# Shaping a minibinder to the helical face of CbpM

An arginine stands out from a leucine-rich helix of CbpM, a chaperone modulator from Mycobacteriales, placing a positive charge in the middle of a largely greasy surface. That surface and its neighboring loops are the site for a 91-residue minibinder.

The target sequence: MTTDETGSRRYVLAVRTTDASGYPLVEIDAIATDSGLHPDLVVRLIALGAVEAAGGTRSAPLFPADTAARLARIVRLRRDLGLNYAGALLATDLLSRIEALEDILEGLDALPARPASPARPTSSVGIVIRRRR

The starting binder: HKKSYSNREFLVEMIEMLLEFLLKLLRMSNAEDTSTPTSVARRFLDEFEDAFKENEDDISEKVRKLAREDKDTLEDIFRKFLKYNKKDLKD

Backbone model:
């Protein structure tokens, strides 16, 4: 590792293969296998900006480990909501923002004890009825 | 403290605005709404800014920072959506 800079020669410069937390990045074929999507669709979704490469090389890009789950969600939302892929990607990002805001809101409400949610809307509709304010 | 109640009301309003936009997207996708994507995105961002300005003095700095970051994120999301929606989506 260190010390032997003579190394006679060659350590190939390491390509990034882990994320900042040390978890392995994944290649497209693994994403396709884990998501159940055809590799061609995985490539199309990546080109649409559904996820960005986090390592690897230009010819062999590597992606975050949760990419298969994210792409499967996009495809499911397209199917279930009748959207095109651009719409499904947008819907996925909007739902992620809503979930993040709900987590923050829950933290504000969850001081000493976590209260039950007495008036939650049904999950099948996904619409929250609230007074305008 | 007094700001915790206003913080909650503002976050609820942000969530409601995002849900209303998602429903608008679905109506446009089903041809039930003839609005253009650009006009819908611009109106949504304007409404978001208006809600922020109405609550700016009554929410905490942490929530103000969250709202500004969220607006920037939403602008990027809309920019991608408008760029991709101009392509043929049938392939």
């Amino acid at each position: 590792m260190t010390t032997d800079e003579t190394g006679s020669r060659r350590y190939v410069l390491a390509v990034r293969t882990t994320d900042a937390s040390g978890y392995p990045l994944v290649e497209i074929d693994a994403i396709a296998t884990d998501s159940g999507l055809h590799p061609d669709l995985v490539v199309r979704l990546i080109a649409l900006g559904a996820v960005e490469a986090a390592g690897g090389t230009r010819s062999a890009p590597l992606f975050p480990a949760d990419t298969a789950a994210r792409l499967a969600r996009i495809v499911r939302l397209r199917r279930d909501l009748g959207l095109n892929y651009a719409g499904a990607l947008l819907a996925t990002d909007l739902l992620s923002r809503i979930e993040a805001l709900e987590d923050i809101l829950e933290g504000l409400d969850a001081l000493p004890a976590r209260p039950a949610s007495p008036a939650r809307p049904t999950s099948s509709v996904g619409i929250v009825i609230r007074r305008r304010r | 403290h007094k700001k915790s109640y206003s913080n909650r009301e503002f976050l609820v309003e942000m969530i409601e605005m995002l849900l209303e936009f998602l429903l608008k997207l679905l109506r446009m996708s089903n041809a039930e709404d003839t609005s253009t994507p650009t006009s819908v995105a611009r109106r949504f961002l304007d409404e978001f800014e208006d809600a922020f300005k109405e609550n700016e003095d009554d929410i905490s700095e942490k929530v103000r920072k969250l709202a500004r970051e969220d607006k920037d994120t939403l602008e990027d999301i809309f920019r991608k959506f408008l760029k991709y929606n101009k392509k043929d989506l049938k392939d």

All structures and verdicts here are computed predictions of the interface, with no experiment behind them.

The binder's first and third helices lie against the site, with its D70 pairing with that arginine, the target's R97. In each round, a script makes one or two changes to the template, meaning the best design so far. Changes always refer to the binder, and only a variant that beats the template replaces it.

## Round 1: L19F/Y84W

The binder's L19, in helix 1, rests against the target's I98, while its Y84, in helix 3, touches the target's L48 and A86.

The pair is predicted to destabilize the complex and is dropped. F19 keeps the I98 contact, and W84 spreads further, adding the target's G49, A50 and L89. Touching more of the target is evidently not enough, though the contacts don't reveal which larger ring is at fault.

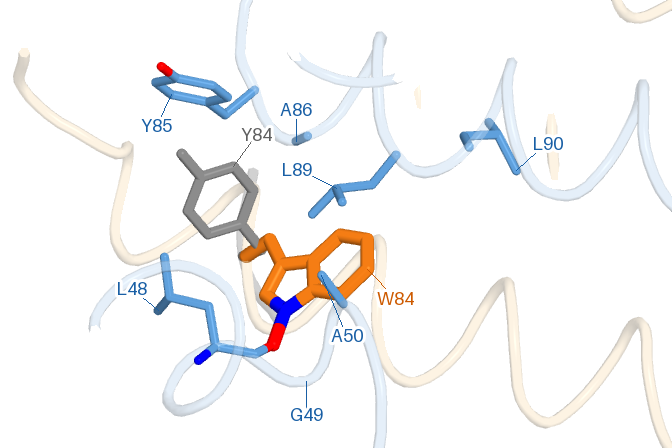
Y84W near the target's L48, G49, A86 and L89, with the old side chain gray, the new one orange and target residues blue. In every panel, a dashed line is a polar contact in that particular model; the text follows the consensus of the predictions, so the two can differ.

## Round 2: I77L/Y84R

Both changes are in helix 3, where I77 lies against the target's D93 and Y84 against its L48 and A86.

Predicted affinity increases, and this variant becomes the template. L77 still meets D93. R84 keeps the tyrosine's partners, reaches the target's L89 and hydrogen-bonds to the backbone of L48, which the binder's own L89 now touches too. Arginine may suit this spot because its chain can lie along nonpolar groups while its tip donates a hydrogen bond, but I77L could share the credit.

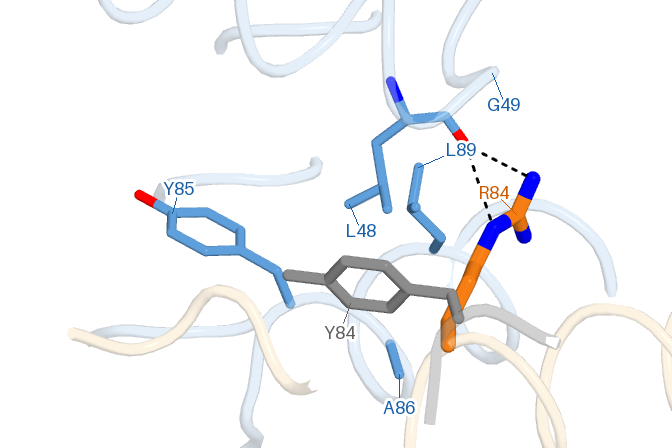
Y84R beside the target's L48, G49, A86 and L89.

## Round 3: V12P/F21M

In helix 1, V12 contacts the target's L105, and F21 covers its L90 and L94.

The predicted effect is strongly negative, so neither change is kept. The model cannot place this binder with confidence, leaving no new contacts to read. Proline is the natural suspect, since it lacks the backbone NH that a helix relies on, although losing the phenylalanine ring may also matter.

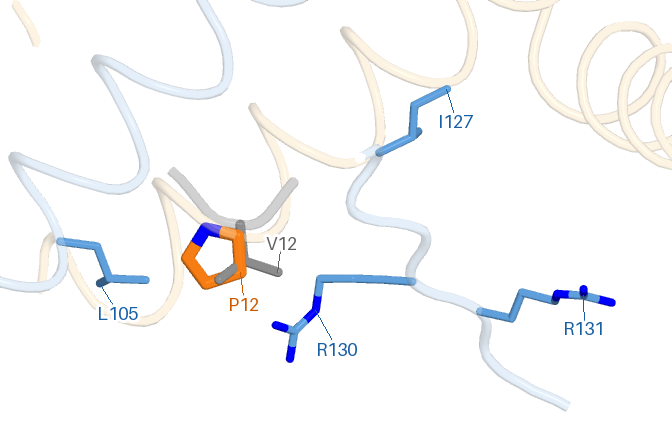
V12P with the target's L105, I127, R130 and R131.

## Round 4: D88E

The binder's D88, near the end of helix 3, only grazes the target's N84.

This variant is more likely to bind, by the model, and takes over as the template. E88 lies against the target's N84 and Y85 and hydrogen-bonds to the backbone of its Y85 and A86, while the binder's L89 loses touch with L48. Those target residues begin a helix, where exposed NH groups welcome a negative charge. One extra methylene probably brings the carboxylate within reach of them.

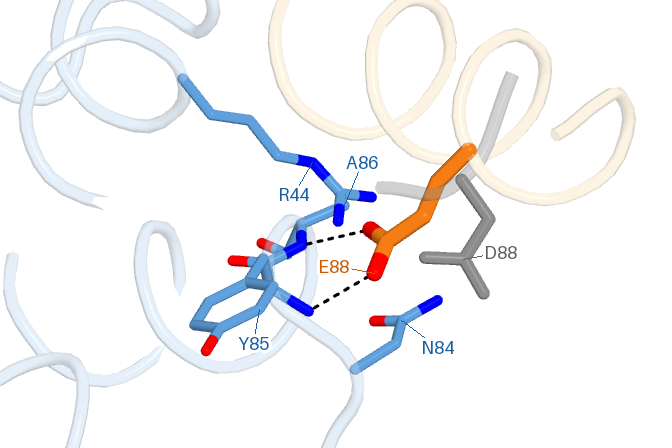
D88E next to the target's N84, Y85 and A86.

## Round 5: F81H

F81, in the binder's third helix, sits over the target's A86, G87 and L90.

The histidine version is inferior by the score and is set aside. H81 gains a hydrogen bond to the backbone of A86 and still touches A86 and L90, but no longer G87. The new bond apparently fails to repay the loss of a larger, greasier ring on this nonpolar patch.

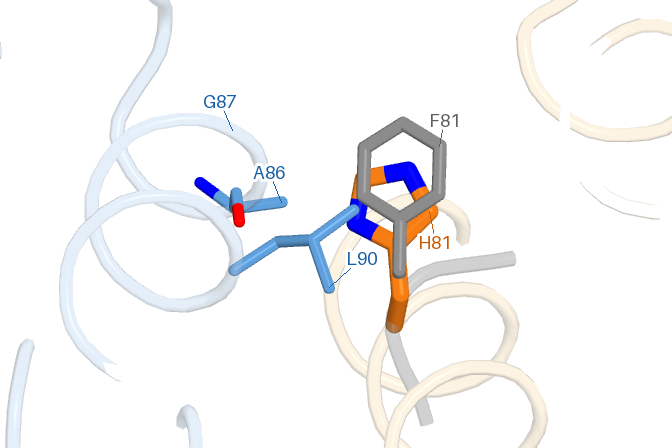
F81H by the target's A86, G87 and L90.

## Round 6: S6R

S6, early in the binder's helix 1, has no lasting contact with the target.

Predicted affinity is essentially unchanged, and the template stays. R6 finds no consistent partner either, which likely explains why its added length and charge count for little.

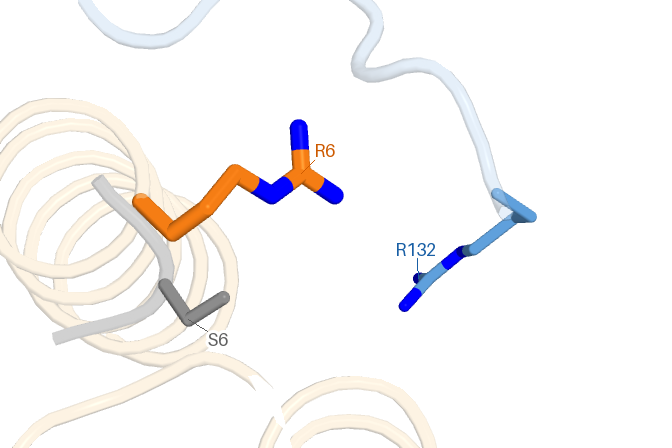
S6R and the target's R132.

## Round 7: R8A/E88L

These changes lie at opposite ends of the interface. The binder's R8 leans on the target's L105 and forms a salt bridge with D109, while E88 bonds to the backbone of the target's Y85 and A86.

The variant is far less likely to bind, by the model, and is discarded. No reliable bound arrangement emerges. Neither alanine nor leucine can make those polar side-chain interactions, so the binder plausibly loses an anchor at each end, with the cost of each unknown.

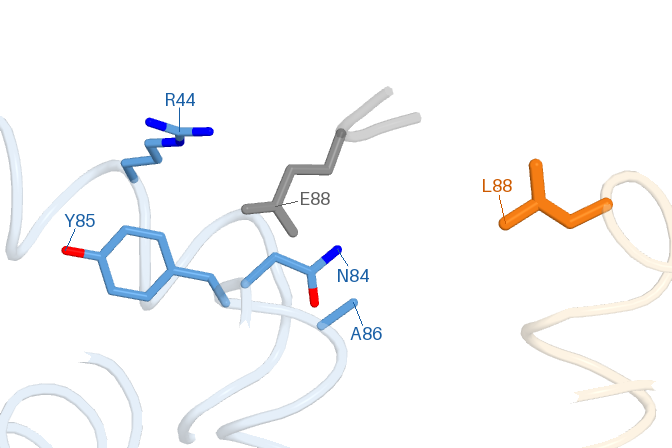
E88L near the target's N84, Y85 and A86, with the variant overlaid on the earlier design's pose.

## Round 8: L19R/N85H

The binder's L19 touches the target's I98, and its N85, in helix 3, hydrogen-bonds to the target's N84.

Together the changes are predicted to stabilize the complex, and both enter the template. R19 trades I98 for a salt bridge with the target's E102, while H85 preserves the bond to N84. Nearby, the binder's L22 and L25 pick up the target's L94, its L26 leaves L81, and its S29 switches from the backbone of G82 to that of N84. The salt bridge is an appealing explanation, but it cannot be separated from the histidine or these shifts.

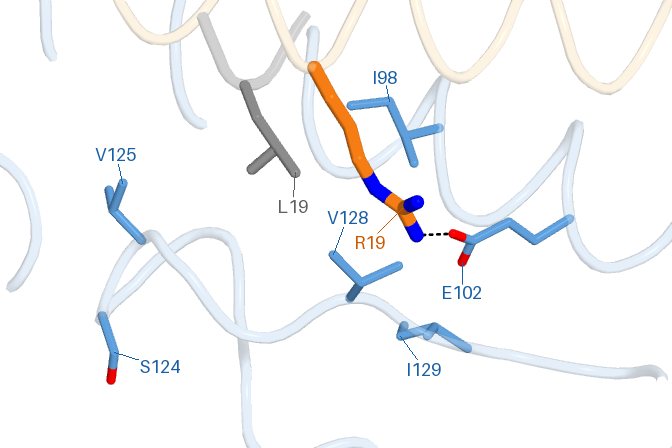
L19R beside the target's I98 and E102.

## Round 9: S4R

S4 is close to the binder's N-terminus and holds no steady partner on the target.

The predicted effect is neutral, so the serine remains. R4 also makes no persistent contact, suggesting that this position lies outside the interface.

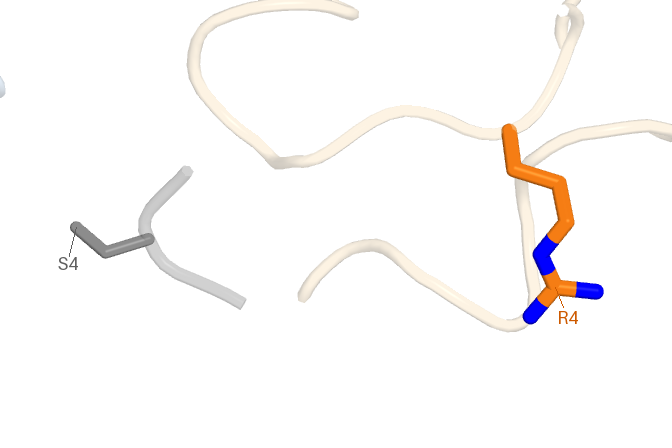
S4R, with the old binder overlaid on the new pose and no target residue near enough to draw.

## Round 10: L66A/E88Q

In helix 3, L66 nestles against the target's L101 and I104, and E88 caps the target helix at Y85 and A86.

Predicted affinity decreases, and the template holds. A66 only brushes I104, which the binder's L11 now contacts. Q88 retains the backbone bond to A86 but loses the target's Y85, and the binder's R84 loses its bonds to the backbone of L48 and G49. Both thinner hydrophobic packing and a weaker, uncharged cap could contribute.

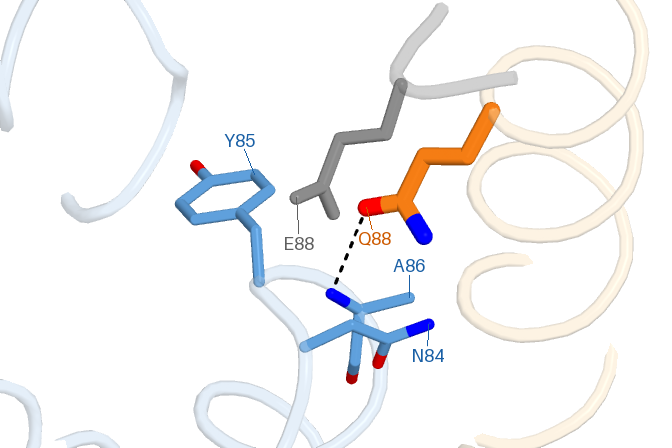
E88Q with the target's N84, Y85 and A86.

## Round 11: L25V

L25, in the binder's first helix, fits against the target's L90, A91 and L94.

The two designs are about level by the score, and valine is not adopted. V25 touches G87 and L90, giving up A91 and L94, while the binder's M28 now reaches L90. The patch seems to accommodate a smaller aliphatic side chain.

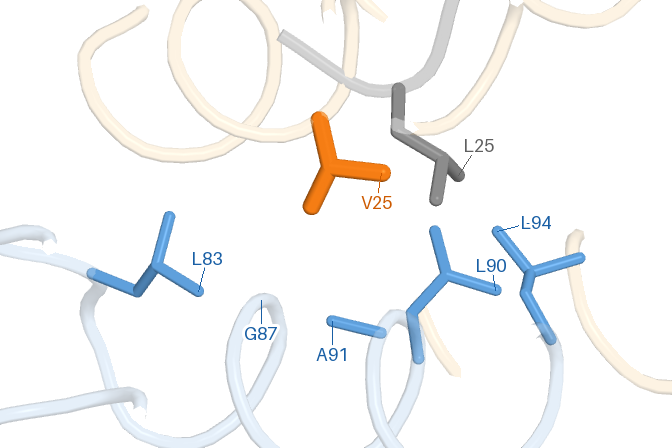
L25V among the target's G87, L90, A91 and L94.

## Round 12: L11I

The binder's L11, in helix 1, contacts the target's L105 and L108.

The swap is predicted to leave the complex about as stable, so the template is unchanged. I11 keeps L105 and lets go of L108, which hints that the L108 contact is dispensable.

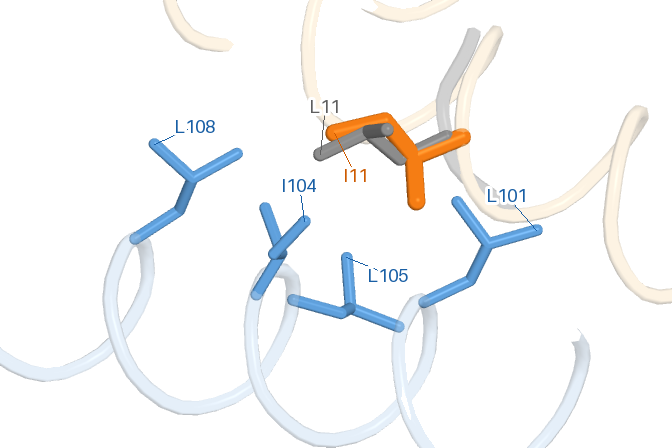
L11I facing the target's L101, I104, L105 and L108.

## Round 13: L25V/V40T

Valine again replaces the leucine that meets the target's L90, A91 and L94. V40, in the binder's helix 2, has no regular target contact.

By the model, binding is about as likely as before, and neither change is retained. V25 again settles against G87 and L90, T40 stays out of the interface, and the binder's R19 adds a contact with I98. With valine already tolerated alone, the threonine appears to matter little.

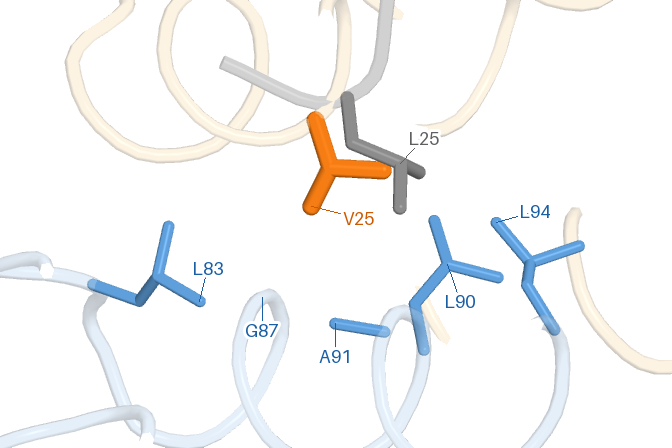
L25V near the target's L83, G87, L90 and L94.

## Round 14: N7D

N7, in the binder's helix 1, makes only glancing contact with the target's L108.

The predicted effect is negative, and asparagine stays. D7 skims L108 in much the same way, so the contacts don't explain the result. Repulsion from the target's nearby D109 is conceivable, but only a guess.

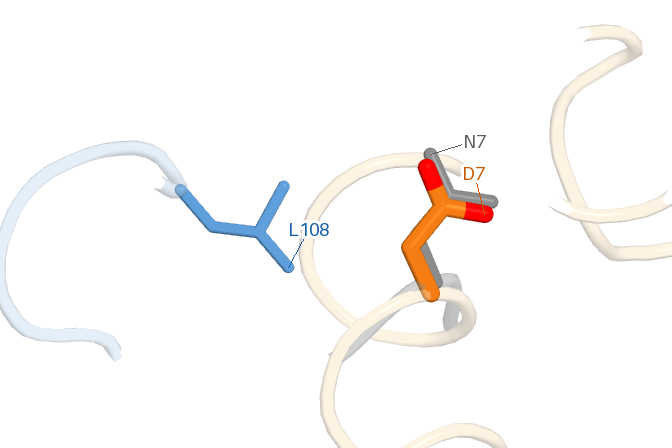
N7D and the target's L108, with the old binder overlaid on the new pose.

## Round 15: L25F/F78Y

The binder's L25 and F78, from helices 1 and 3, converge on the target's L90, with L25 also touching A91 and L94.

This pair is far inferior by the score and is rejected. F25 meets G87 and L90, while Y78 has no stable target contact. The binder's R19 gains I98, but its S29 loses the target's L83 and hydrogen bonds to N84. Valine at 25 gives up A91 and L94 without penalty, so the likelier causes are crowding by the new ring, an added hydroxyl in a greasy region, or both.

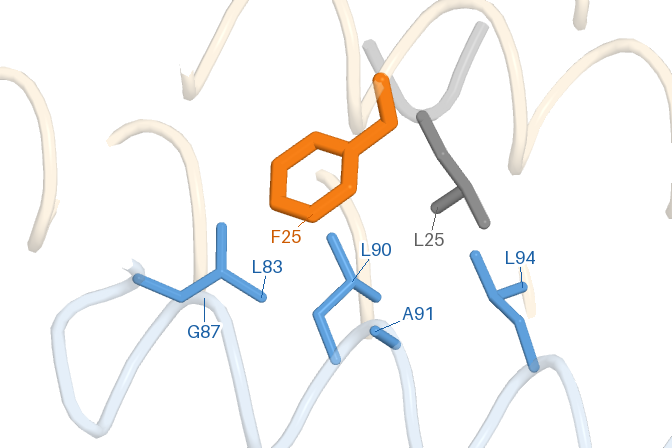
L25F among the target's L83, G87, L90, A91 and L94.

## Round 16: R8K

The binder's R8 forms a salt bridge with the target's D109 and touches L105, but it also lies against the target's R132, a like charge.

Predicted affinity hardly moves, and arginine remains in the template. K8 preserves the salt bridge and the L105 contact, adds L108 and avoids R132. Either long, positive side chain seems able to do this job.

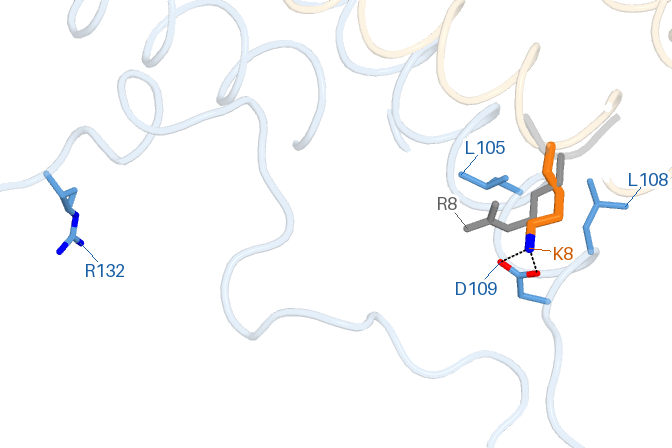
R8K with the target's L105, L108, D109 and R132.

## Round 17: M14L

M14, in the binder's first helix, rests on the target's L101.

The change makes little difference by the score and is not carried forward. L14 scarcely reaches L101, perhaps at little cost because the binder's I15 and L66 also cover that residue in the template.

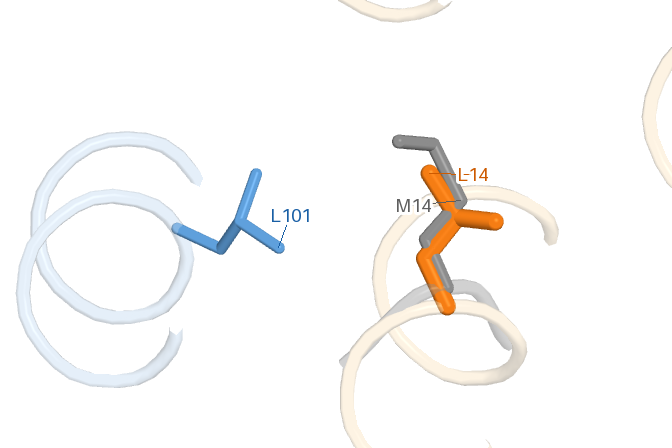
M14L beside the target's L101.

## Round 18: R8K/D70T

Both positions form salt bridges: the binder's R8 with the target's D109, and its D70, in helix 3, with R97.

The predicted effect is close to neutral, leaving the template in place. K8 keeps its bridge, while T70 lies against R97 and hydrogen-bonds to it. The binder's L66 backbone also bonds to R97, its L77 reaches L90, and its L18 takes up the target's L94 as F21 and L25 release it. Neutral hydrogen bonds and repacking may make up for the lost charge pair.

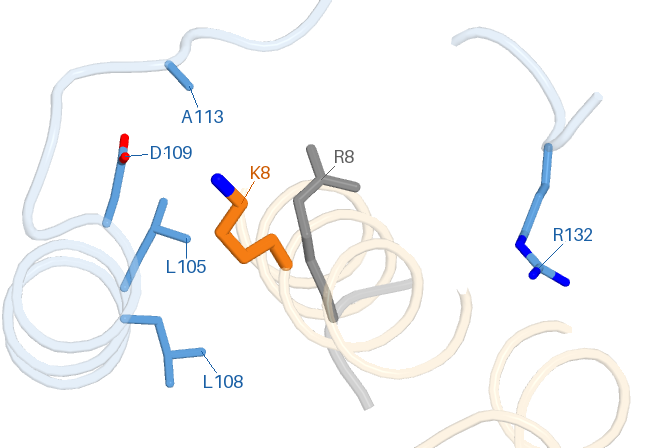
R8K near the target's L105, D109 and R132.

## Round 19: S29N/R84F

The binder's S29, in helix 1, touches the target's L83 and hydrogen-bonds with its N84. The binder's R84 bonds to the backbone of the target's L48 and G49 and lies along its A86 and L89.

The changes are predicted to destabilize the complex severely, and both are dropped. N29 keeps L83 but bonds to the backbone of G82 in place of N84. F84 touches the target's L48, A86 and L89 without hydrogen bonds, and the binder's L25 loses L94. Disrupting two polar anchors probably explains the fall, though their shares are unknown.

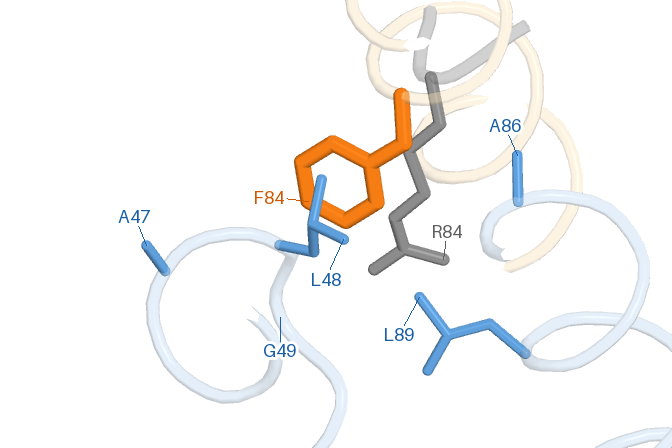
R84F with the target's L48, G49, A86 and L89.

## What CbpM wants from a binder

The best design is the template from round 8, carrying L19R/I77L/Y84R/N85H/D88E. It is far superior to the start by the score, and its interface is predicted with confidence.

Its sequence: HKKSYSNREFLVEMIEMLREFLLKLLRMSNAEDTSTPTSVARRFLDEFEDAFKENEDDISEKVRKLAREDKDTLEDLFRKFLKRHKKELKD

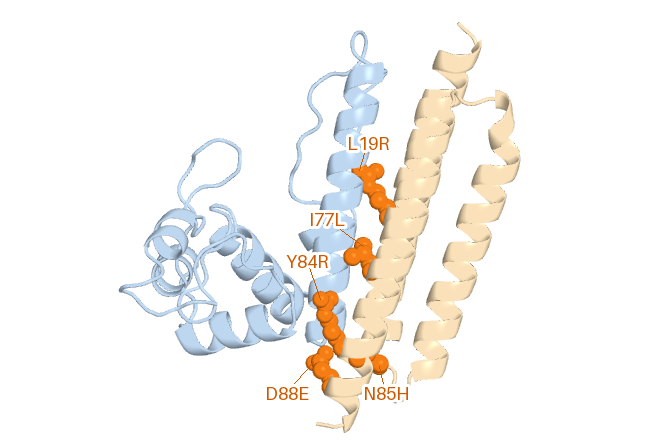
The final complex, with the target pale blue, the binder pale orange and side chains that differ from the start as orange spheres.

The predictions favor a nonpolar center. Binder positions 11, 12, 14, 15, 18, 21, 22 and 25 follow the target's hydrophobic stripe from L90 to L108, supported by L66, F78 and F81. Modest aliphatic swaps are tolerated at 11, 14 and 25, while 81 prefers phenylalanine to histidine.

Around that center, the model favors well-placed polar groups. Glutamate at 88, the one gain traced to a single change, caps the target helix at Y85 and A86. The binder's R84 bonds to the backbone of L48 and G49, and its S29 and H85 engage the target's N84. Arginine or lysine at 8 meets the target's D109, arginine at 19 meets E102, and aspartate or threonine at 70 meets R97.

The predictions argue against aspartate at 7 and offer no reward for arginine at 4 or 6. On the less certain evidence of paired changes, they also discourage proline in helix 1, aromatic rings at 19, 25 or 84, tyrosine at 78, asparagine at 29, alanine at 66, and removing the charges at 8 and 88.